A binder at this site on the gp53-like domain-containing protein from Megamonas funiformis has to satisfy two kinds of surface at once. The strands present a tyrosine ring and a leucine alongside a positively charged arginine, while the neighboring loops offer mostly glycines and polar side chains. Covering the nonpolar groups therefore also means taking water from polar ones, which then need new hydrogen-bond partners.

Target sequence: MFHSPHCRLCEQWGKGHDTQTIIFPIAFTQQAFCCIVTPIGGGQGSDRVYSLSVKSFQILCGTNNDGLWLALGI

Starting nanobody (VHH) sequence: QVKLEESGGGLVQAGGSLRLSCAASGRTDSFYDVGWFRQTPGKERELVAAIDWRDGTPHYADSVKGRFTISRDNAKSTVYLQMNSLKPEDTAVYYCAADDGYELGQYWGPGTQVTVSS

Co-folded model of the target and the binder:
């Protein structure tokens, strides 16, 4: 069994606004595993992450609302 | 199987209006979000508007807020995008998109061209 020596788990986080495309400060080199968003306010509507890639993702976080996001990847 | 089909695109002068329709067929009762994306050549698709299929709450990109309105007709499984005060930068292919819990953009329509002349 070979050890996989060069994959390092990285976290990135920030703030975004509903419908925004969020560009990661540093693109993941291999894969973005997951991204979560939590709305700051009590806005209605969907809370979703979509189009997740090594460099960016897009969010819905309540209509006219801001959201905090966290992404994990390597 | 889900199928989406857009209509209502065309050529319009700046300041004018168009209404896009997206007719959905198949299992539409399980949709989470339905929305509109647009794309110009050489660029990625960008979200324009989305509607929460279950409660009707809309989301709008800042670039269209106040000018575009998304709505749903429950009886027809149809989503509309009313586009007012159109600008040349709104020129794009507009795509209807939906999901059933995986990701907005799980299902796509073939797109309809909107061209806004100055």
């Amino acid at each position: 069994m070979f050890h996989s020596p060069h994959c390092r788990l990285c976290e990135q986080w920030g703030k975004g606004h509903d419908t925004q495309t969020i560009i990661f400060p540093i693109a993941f080199t291999q894969q973005a595993f997951c991204c979560i968003v939590t709305p700051i306010g009590g806005g209605q509507g969907s809370d979703r992450v979509y189009s997740l890639s090594v460099k960016s993702f897009q969010i819905l976080c309540g209509t006219n609302n801001d959201g905090l996001w966290l992404a994990l990847g390597i | 199987q889900v199928k989406l089909e857009e209509s209502g695109g065309g050529l319009v002068q700046a300041g004018g209006s168009l209404r896009l329709s997206c007719a959905a067929s198949g299992r539409t009762d399980s949709f989470y979000d339905v929305g509109w994306f647009r794309q110009t050549p050489g660029k990625e698709r960008e979200l324009v508007a989305a509607i929460d299929w279950r409660d009707g709450t809309p989301h709008y990109a800042d670039s269209v807020k106040g000018r575009f309105t998304i709505s749903r007709d429950n009886a027809k499984s149809t989503v509309y995008l009313q586009m007012n005060s159109l600008k040349p930068e709104d020129t794009a292919v507009y795509y209807c998109a939906a999901d059933d819990g995986y990701e907005l953009g799980q299902y796509w329509g073939p797109g309809t061209q909107v061209t806004v002349s100055s």

All structures and outcomes here came from prediction, and no affinity was measured. Residues are numbered sequentially along each chain, without an antibody numbering scheme. Each trial made a mutation in the baseline, the best binder up to that point, and was compared with it.

## Trial 1: p.Thr57Ile

The CDR2 mutation p.Thr57Ile left predicted affinity about the same. The binder's Thr57 lay against Gln44 and Gly45 in a target loop, and isoleucine rested on the same pair. Both side chains branch at the beta carbon, so the result suggested that the threonine hydroxyl was dispensable. The starting design remained the baseline.

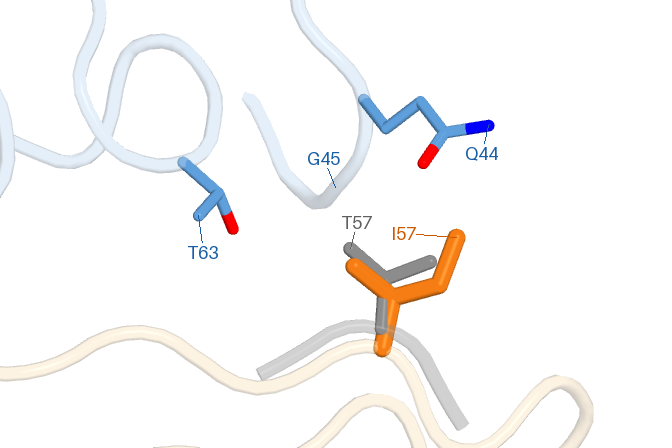
The p.Thr57Ile site, with the old side chain in gray, the new one in orange, and target Gln44, Gly45 and Thr63 in blue. Each close-up shows one of several predicted models, with close polar atoms joined by dashes; the discussion ignores those that don't recur across predictions.

## Trial 2: p.Tyr102Asn

In CDR3, p.Tyr102Asn was predicted to strengthen binding greatly, and it entered the baseline. Tyr102 had only grazed target Arg48, and asparagine made no consistent target contact. The new contacts arose in CDR1: binder Tyr32 settled against Arg48, while binder Asp33 packed against target Ser46 and Tyr50 and gave up its salt bridge to Arg48. Removing the bulky ring may have let the binder seat itself better.

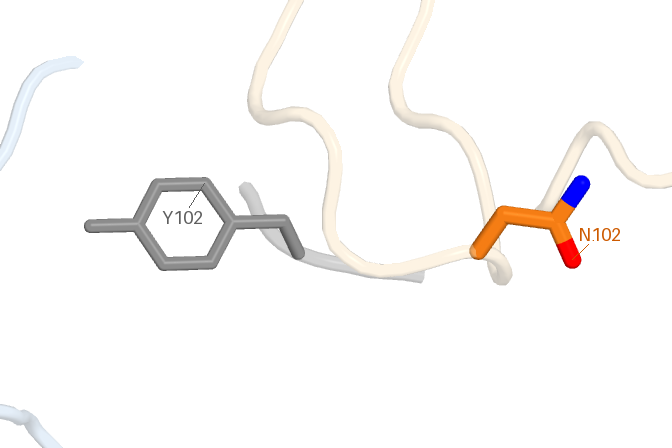
The p.Tyr102Asn site, with the old binder overlaid on the new pose and no target residue near enough to draw.

## Trial 3: p.Gln106Tyr

With p.Gln106Tyr in CDR3, predicted affinity was far lower. In the baseline, Gln106 hydrogen-bonded to the backbone of target Val49 and Ser51 and lay against Tyr50 between them. The mutant could not be placed on the target with confidence, so its contacts were unknown. A glutamine amide can donate and accept hydrogen bonds along a strand, an arrangement that tyrosine probably could not reproduce. Gln106 was kept.

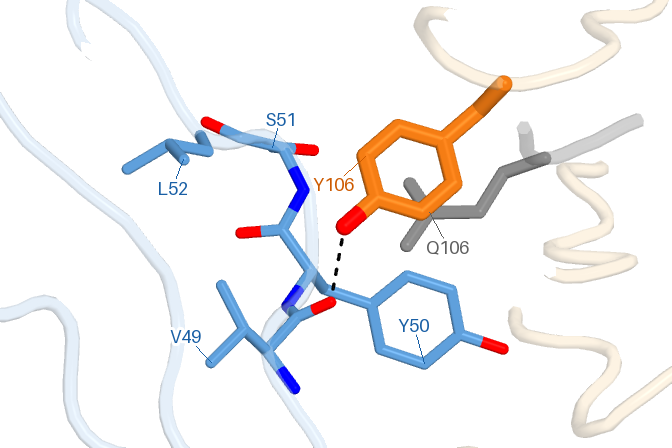
The p.Gln106Tyr mutation beside target Val49, Tyr50, Ser51 and Leu52.

## Trial 4: p.Asp33Asn

The CDR1 mutation p.Asp33Asn was computed to be unfavorable and was set aside. Asparagine preserved the aspartate's hydrogen bonds to target Ser46 and Tyr50 but no longer packed against the tyrosine. Tyr50 also lost its contact with binder Ala97 and its hydrogen bond to the backbone of binder Asp99, and binder Leu47 parted from target Gln58. Since the two side chains have similar shapes, the negative charge may have mattered near target Arg48, even without a salt bridge in this baseline.

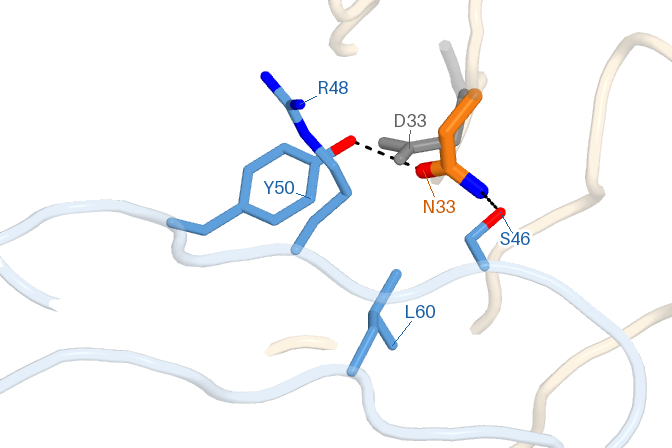
A close view of p.Asp33Asn with target Ser46, Arg48, Tyr50 and Leu60.

## Trial 5: p.Gln106Met

The mutation p.Gln106Met was predicted to weaken binding sharply, and the baseline stood. Methionine still lay against target Tyr50, but the hydrogen bonds to the Val49 and Ser51 backbone were gone. Binder Asp33 and Leu47 also lost some packing. An Asp33 salt bridge to target Arg48 and a hydrogen bond from the binder's Tyr60 backbone to target Thr19 did not compensate. Methionine roughly matches glutamine in length, which pointed to the amide as the important feature.

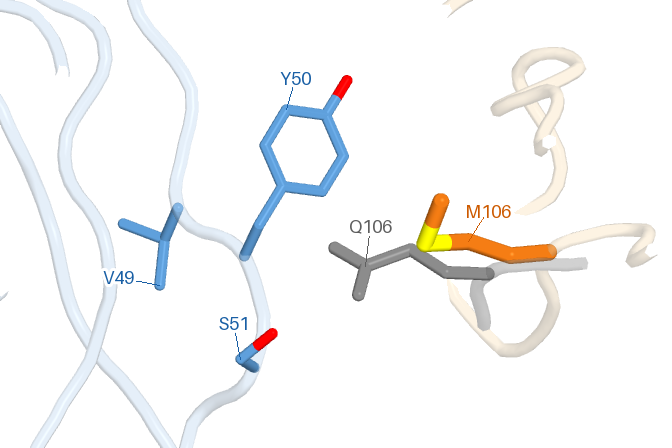
Target Val49, Tyr50 and Ser51 around the p.Gln106Met site.

## Trial 6: p.Val34Lys

In CDR1, p.Val34Lys was expected to hurt binding and was not adopted. Both valine and lysine made only glancing contact with target Tyr50, but their neighbors shifted. Binder Tyr32 came off target Arg48, and Asp33 formed a salt bridge with that arginine while losing its packing on target Ser46 and its hydrogen bond to Tyr50. Valine may have supported the loop in a way that a long, charged side chain could not.

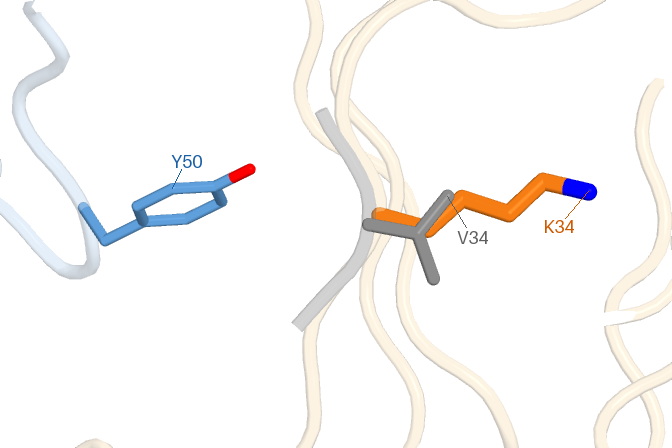
The p.Val34Lys mutation shown with target Tyr50.

## Trial 7: p.Asp99Glu

Predicted affinity was lower after the CDR3 mutation p.Asp99Glu. Asp99 had formed a salt bridge with target Arg48, packed against Tyr50 and hydrogen-bonded to that tyrosine through its own backbone. Glutamate only brushed both residues, and binder Ala97 lost contact with Tyr50, although binder Asp33 paired with Arg48. With the charge unchanged, the extra methylene probably made the side chain too long for this spot. The baseline was retained.

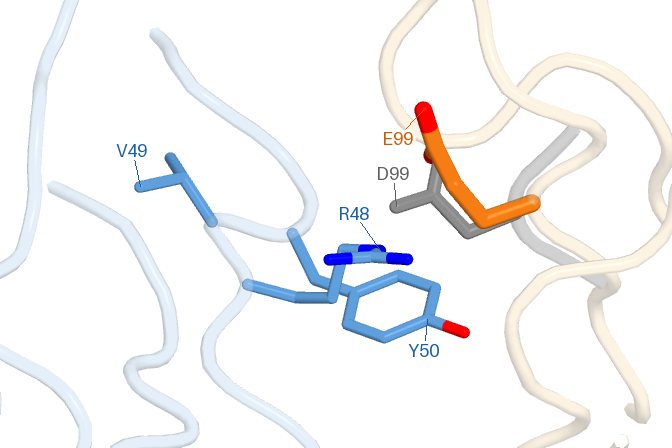
The p.Asp99Glu site next to target Arg48, Val49 and Tyr50.

## Trial 8: p.Gln106Lys

The mutation p.Gln106Lys was computed to be strongly unfavorable, so glutamine stayed. No reliable model of the complex emerged from which to read new contacts. Lysine has the reach of glutamine, but its charged tip only donates hydrogen bonds, and it was presumably a poor replacement for the neutral amide against the backbone of target Val49 and Ser51.

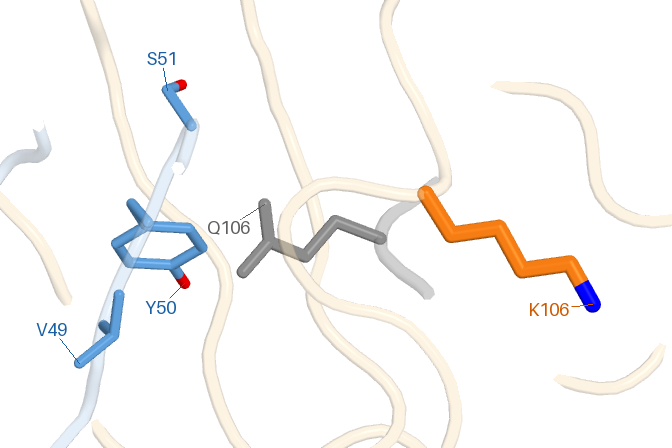
A close view of p.Gln106Lys with target Val49, Tyr50 and Ser51.

## Trial 9: p.Thr57Ser

In CDR2, p.Thr57Ser made no appreciable difference to predicted binding. Threonine in this baseline touched target Gln44, Gly45 and Thr63, whereas the smaller serine reached only Gln44 and added a hydrogen bond to it. Binder Asp55 gained a hydrogen bond to the Gly45 backbone, and binder His59 lost contact with Thr63. The polar gains appeared to offset the lost packing, and Thr57 was kept.

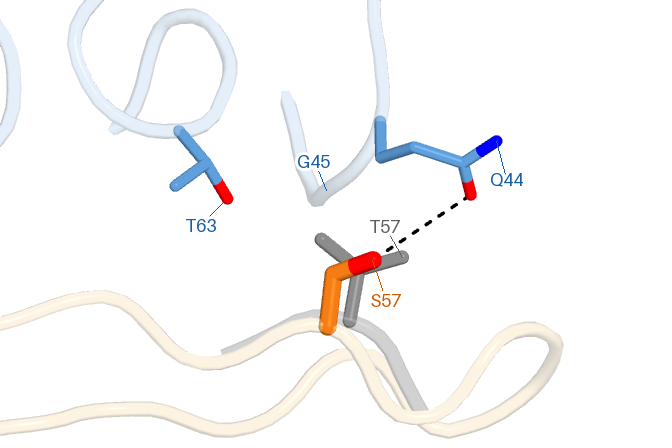
The p.Thr57Ser mutation beside target Gln44, Gly45 and Thr63.

## Trial 10: p.Asp99Ala

The CDR3 mutation p.Asp99Ala was expected to help binding, and it joined p.Tyr102Asn in the baseline. Alanine gave up the salt bridge to target Arg48 but packed against both Arg48 and Tyr50, and its backbone kept the hydrogen bond to Tyr50. Binder Asp33 took over the pairing with Arg48, framework Glu44 formed a salt bridge with target Lys55, and binder His59 drew away from target Thr63.

Taken with the glutamate result, this suggested that a compact fit mattered more than charge at position 99. One acidic partner for Arg48 may have been enough.

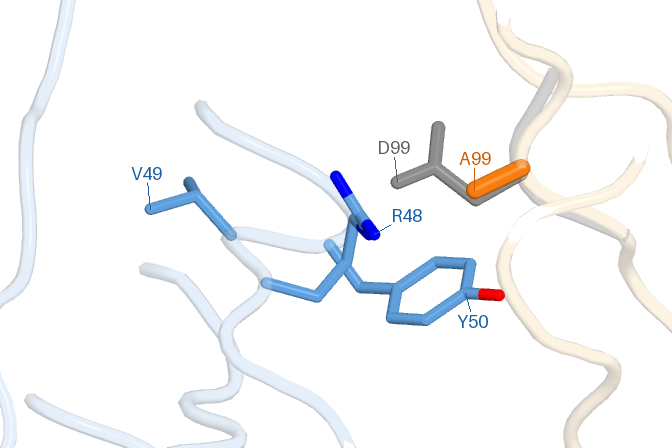
Target Arg48, Val49 and Tyr50 around the p.Asp99Ala site.

## Trial 11: p.Gln106Tyr

Repeated on the baseline carrying Ala99, p.Gln106Tyr was predicted to weaken binding severely. This time tyrosine was modelled against target Tyr50 with a hydrogen bond to the Val49 backbone, but it lacked glutamine's bond to Ser51. The binder also lost the Ala99 backbone bond to Tyr50 and the Glu44 salt bridge to target Lys55. Reproducing only part of the glutamine's grip on the strand seemed insufficient, and the mutation was dropped.

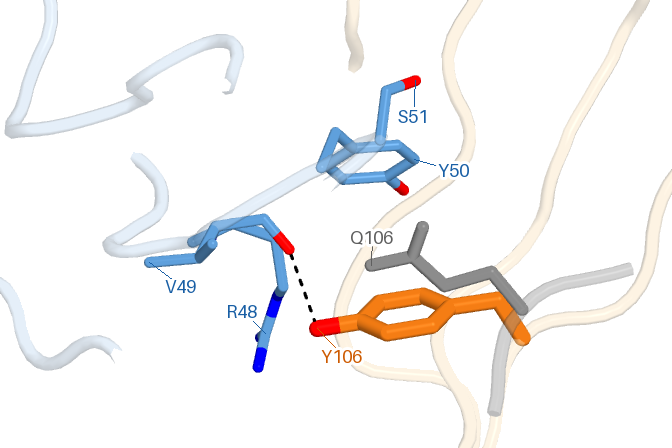
The p.Gln106Tyr site with target Arg48, Val49, Tyr50 and Ser51.

## Trial 12: p.Thr57Val

The mutation p.Thr57Val was computed to be roughly neutral and was not carried forward. Valine, which has a methyl in place of threonine's hydroxyl, covered the same target residues, Gln44 and Gly45. Binder Asp52 stopped packing against Gly45 at no evident cost. This position again appeared indifferent to polarity.

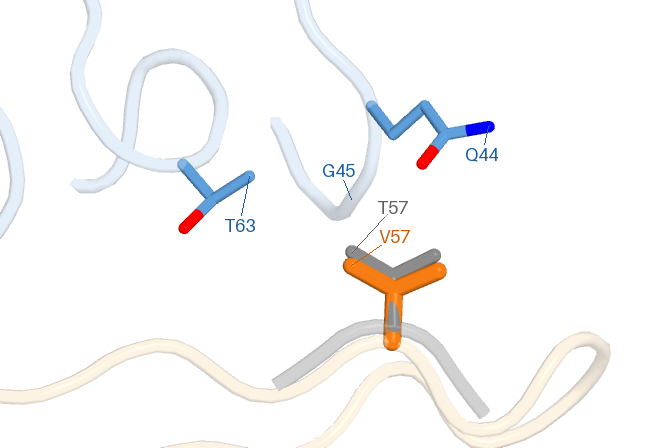
A close view of p.Thr57Val with target Gln44, Gly45 and Thr63.

## Trial 13: p.Tyr32Pro

With p.Tyr32Pro in CDR1, predicted affinity was much lower, and Tyr32 stayed. Proline still touched target Arg48, as tyrosine had, and the only contact lost was the hydrogen bond from the binder's Ala99 backbone to target Tyr50. The contacts did not readily explain so large an effect. Proline may have strained the backbone next to binder Asp33, and it offers an arginine no aromatic face.

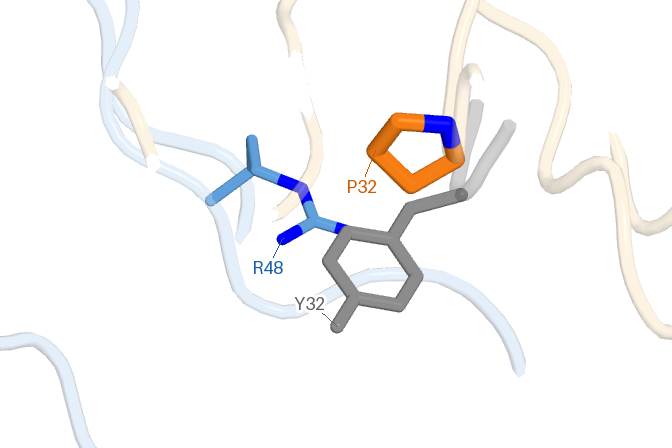
The p.Tyr32Pro mutation shown with target Arg48.

## Trial 14: p.Glu103Pro

With p.Glu103Pro in CDR3, predicted affinity was higher, and the mutant became the baseline. Neither the glutamate in the preceding baseline nor the proline held a lasting target contact, and the binder's Ala99 backbone bond to target Tyr50 disappeared, so contacts did not account for the gain. Proline may have stiffened CDR3 in a suitable shape, or removing the charge may have helped. The result also argued against blaming that same lost bond alone for the p.Tyr32Pro outcome.

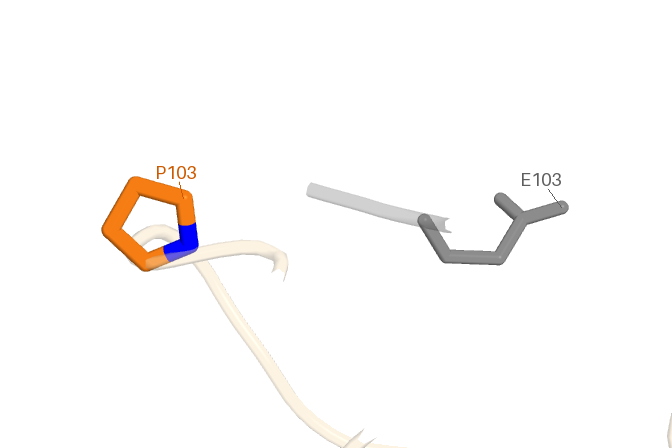
The p.Glu103Pro site, with the old binder superimposed on the new pose and no target residue close enough to show.

## Trial 15: p.Thr57Ile

On the baseline carrying Pro103, p.Thr57Ile left predicted binding essentially unchanged. Isoleucine kept threonine's contacts with target Gln44 and Gly45, and both it and binder His59 now reached target Thr63. Extra packing against these loops apparently added little, and the baseline kept Thr57.

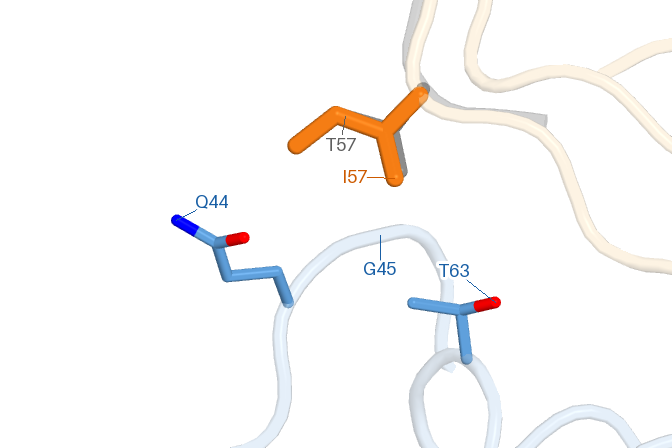
Target Gln44, Gly45 and Thr63 around the p.Thr57Ile site.

## Trial 16: p.Gln106Tyr

On that same baseline, p.Gln106Tyr was expected to hurt binding badly and was rejected. Glutamine had still bridged the backbone of target Val49 and Ser51, whereas the tyrosine variant yielded no dependable binding geometry. The mutations elsewhere in CDR3 had apparently not eased the need for the amide.

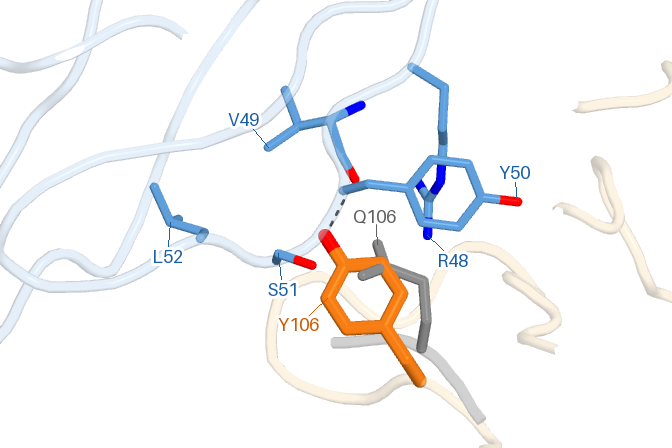
The p.Gln106Tyr mutation beside target Arg48, Val49, Tyr50, Ser51 and Leu52.

## The resulting design and what the predictions favored

The best design carried p.Asp99Ala + p.Tyr102Asn + p.Glu103Pro, all in CDR3. Its predicted affinity was far higher than that of the starting nanobody, and its interface was modelled with moderate confidence.

Final sequence: QVKLEESGGGLVQAGGSLRLSCAASGRTDSFYDVGWFRQTPGKERELVAAIDWRDGTPHYADSVKGRFTISRDNAKSTVYLQMNSLKPEDTAVYYCAAADGNPLGQYWGPGTQVTVSS

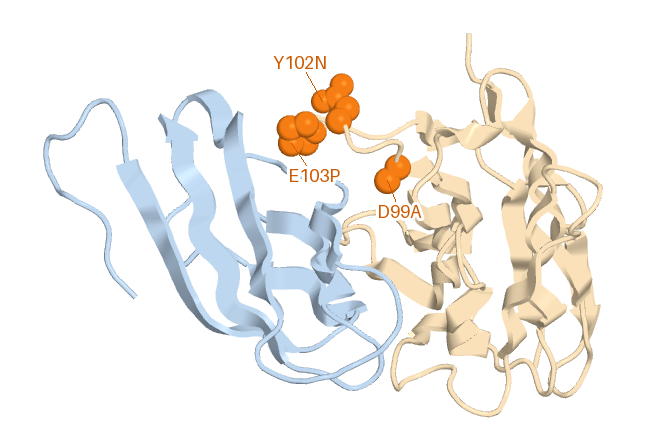
The whole final complex, with the target in pale blue, the binder in pale orange, and side chains that differ from the start as orange spheres.

The predictions favored a binder built around the target strand bearing Arg48 and Tyr50. Binder Asp33, Phe37, Ala97, Ala99 and Gln106 surrounded the tyrosine, while Tyr32, Asp33 and Ala99 met the arginine. In a second patch, binder His59 hydrogen-bonded to target Asp18 and the Ser46 backbone, and framework Leu47 covered target Thr19, Gln58 and Leu60. His59 and Leu47 were never mutated, so their importance rested on modelled contacts alone.

The clearest preference was for glutamine at binder position 106, where its amide could engage the target backbone twice. The predictions also favored aspartate over asparagine at 33, tyrosine at 32, valine at 34 and a small alanine at 99. Asparagine at 102 and proline at 103 were preferred without steady target contacts, probably through loop shape, while position 57 accepted threonine, serine, valine and isoleucine about equally.

The changes to avoid, by these predictions, were tyrosine, methionine or lysine at 106, proline at 32, lysine at 34, a longer acid at 99 and a return to tyrosine at 102. A salt bridge from binder Asp33 to target Arg48 was a poor guide on its own, since it appeared in favorable and unfavorable variants alike. The favored designs combined close packing around target Tyr50 with both glutamine hydrogen bonds to the backbone on either side of it.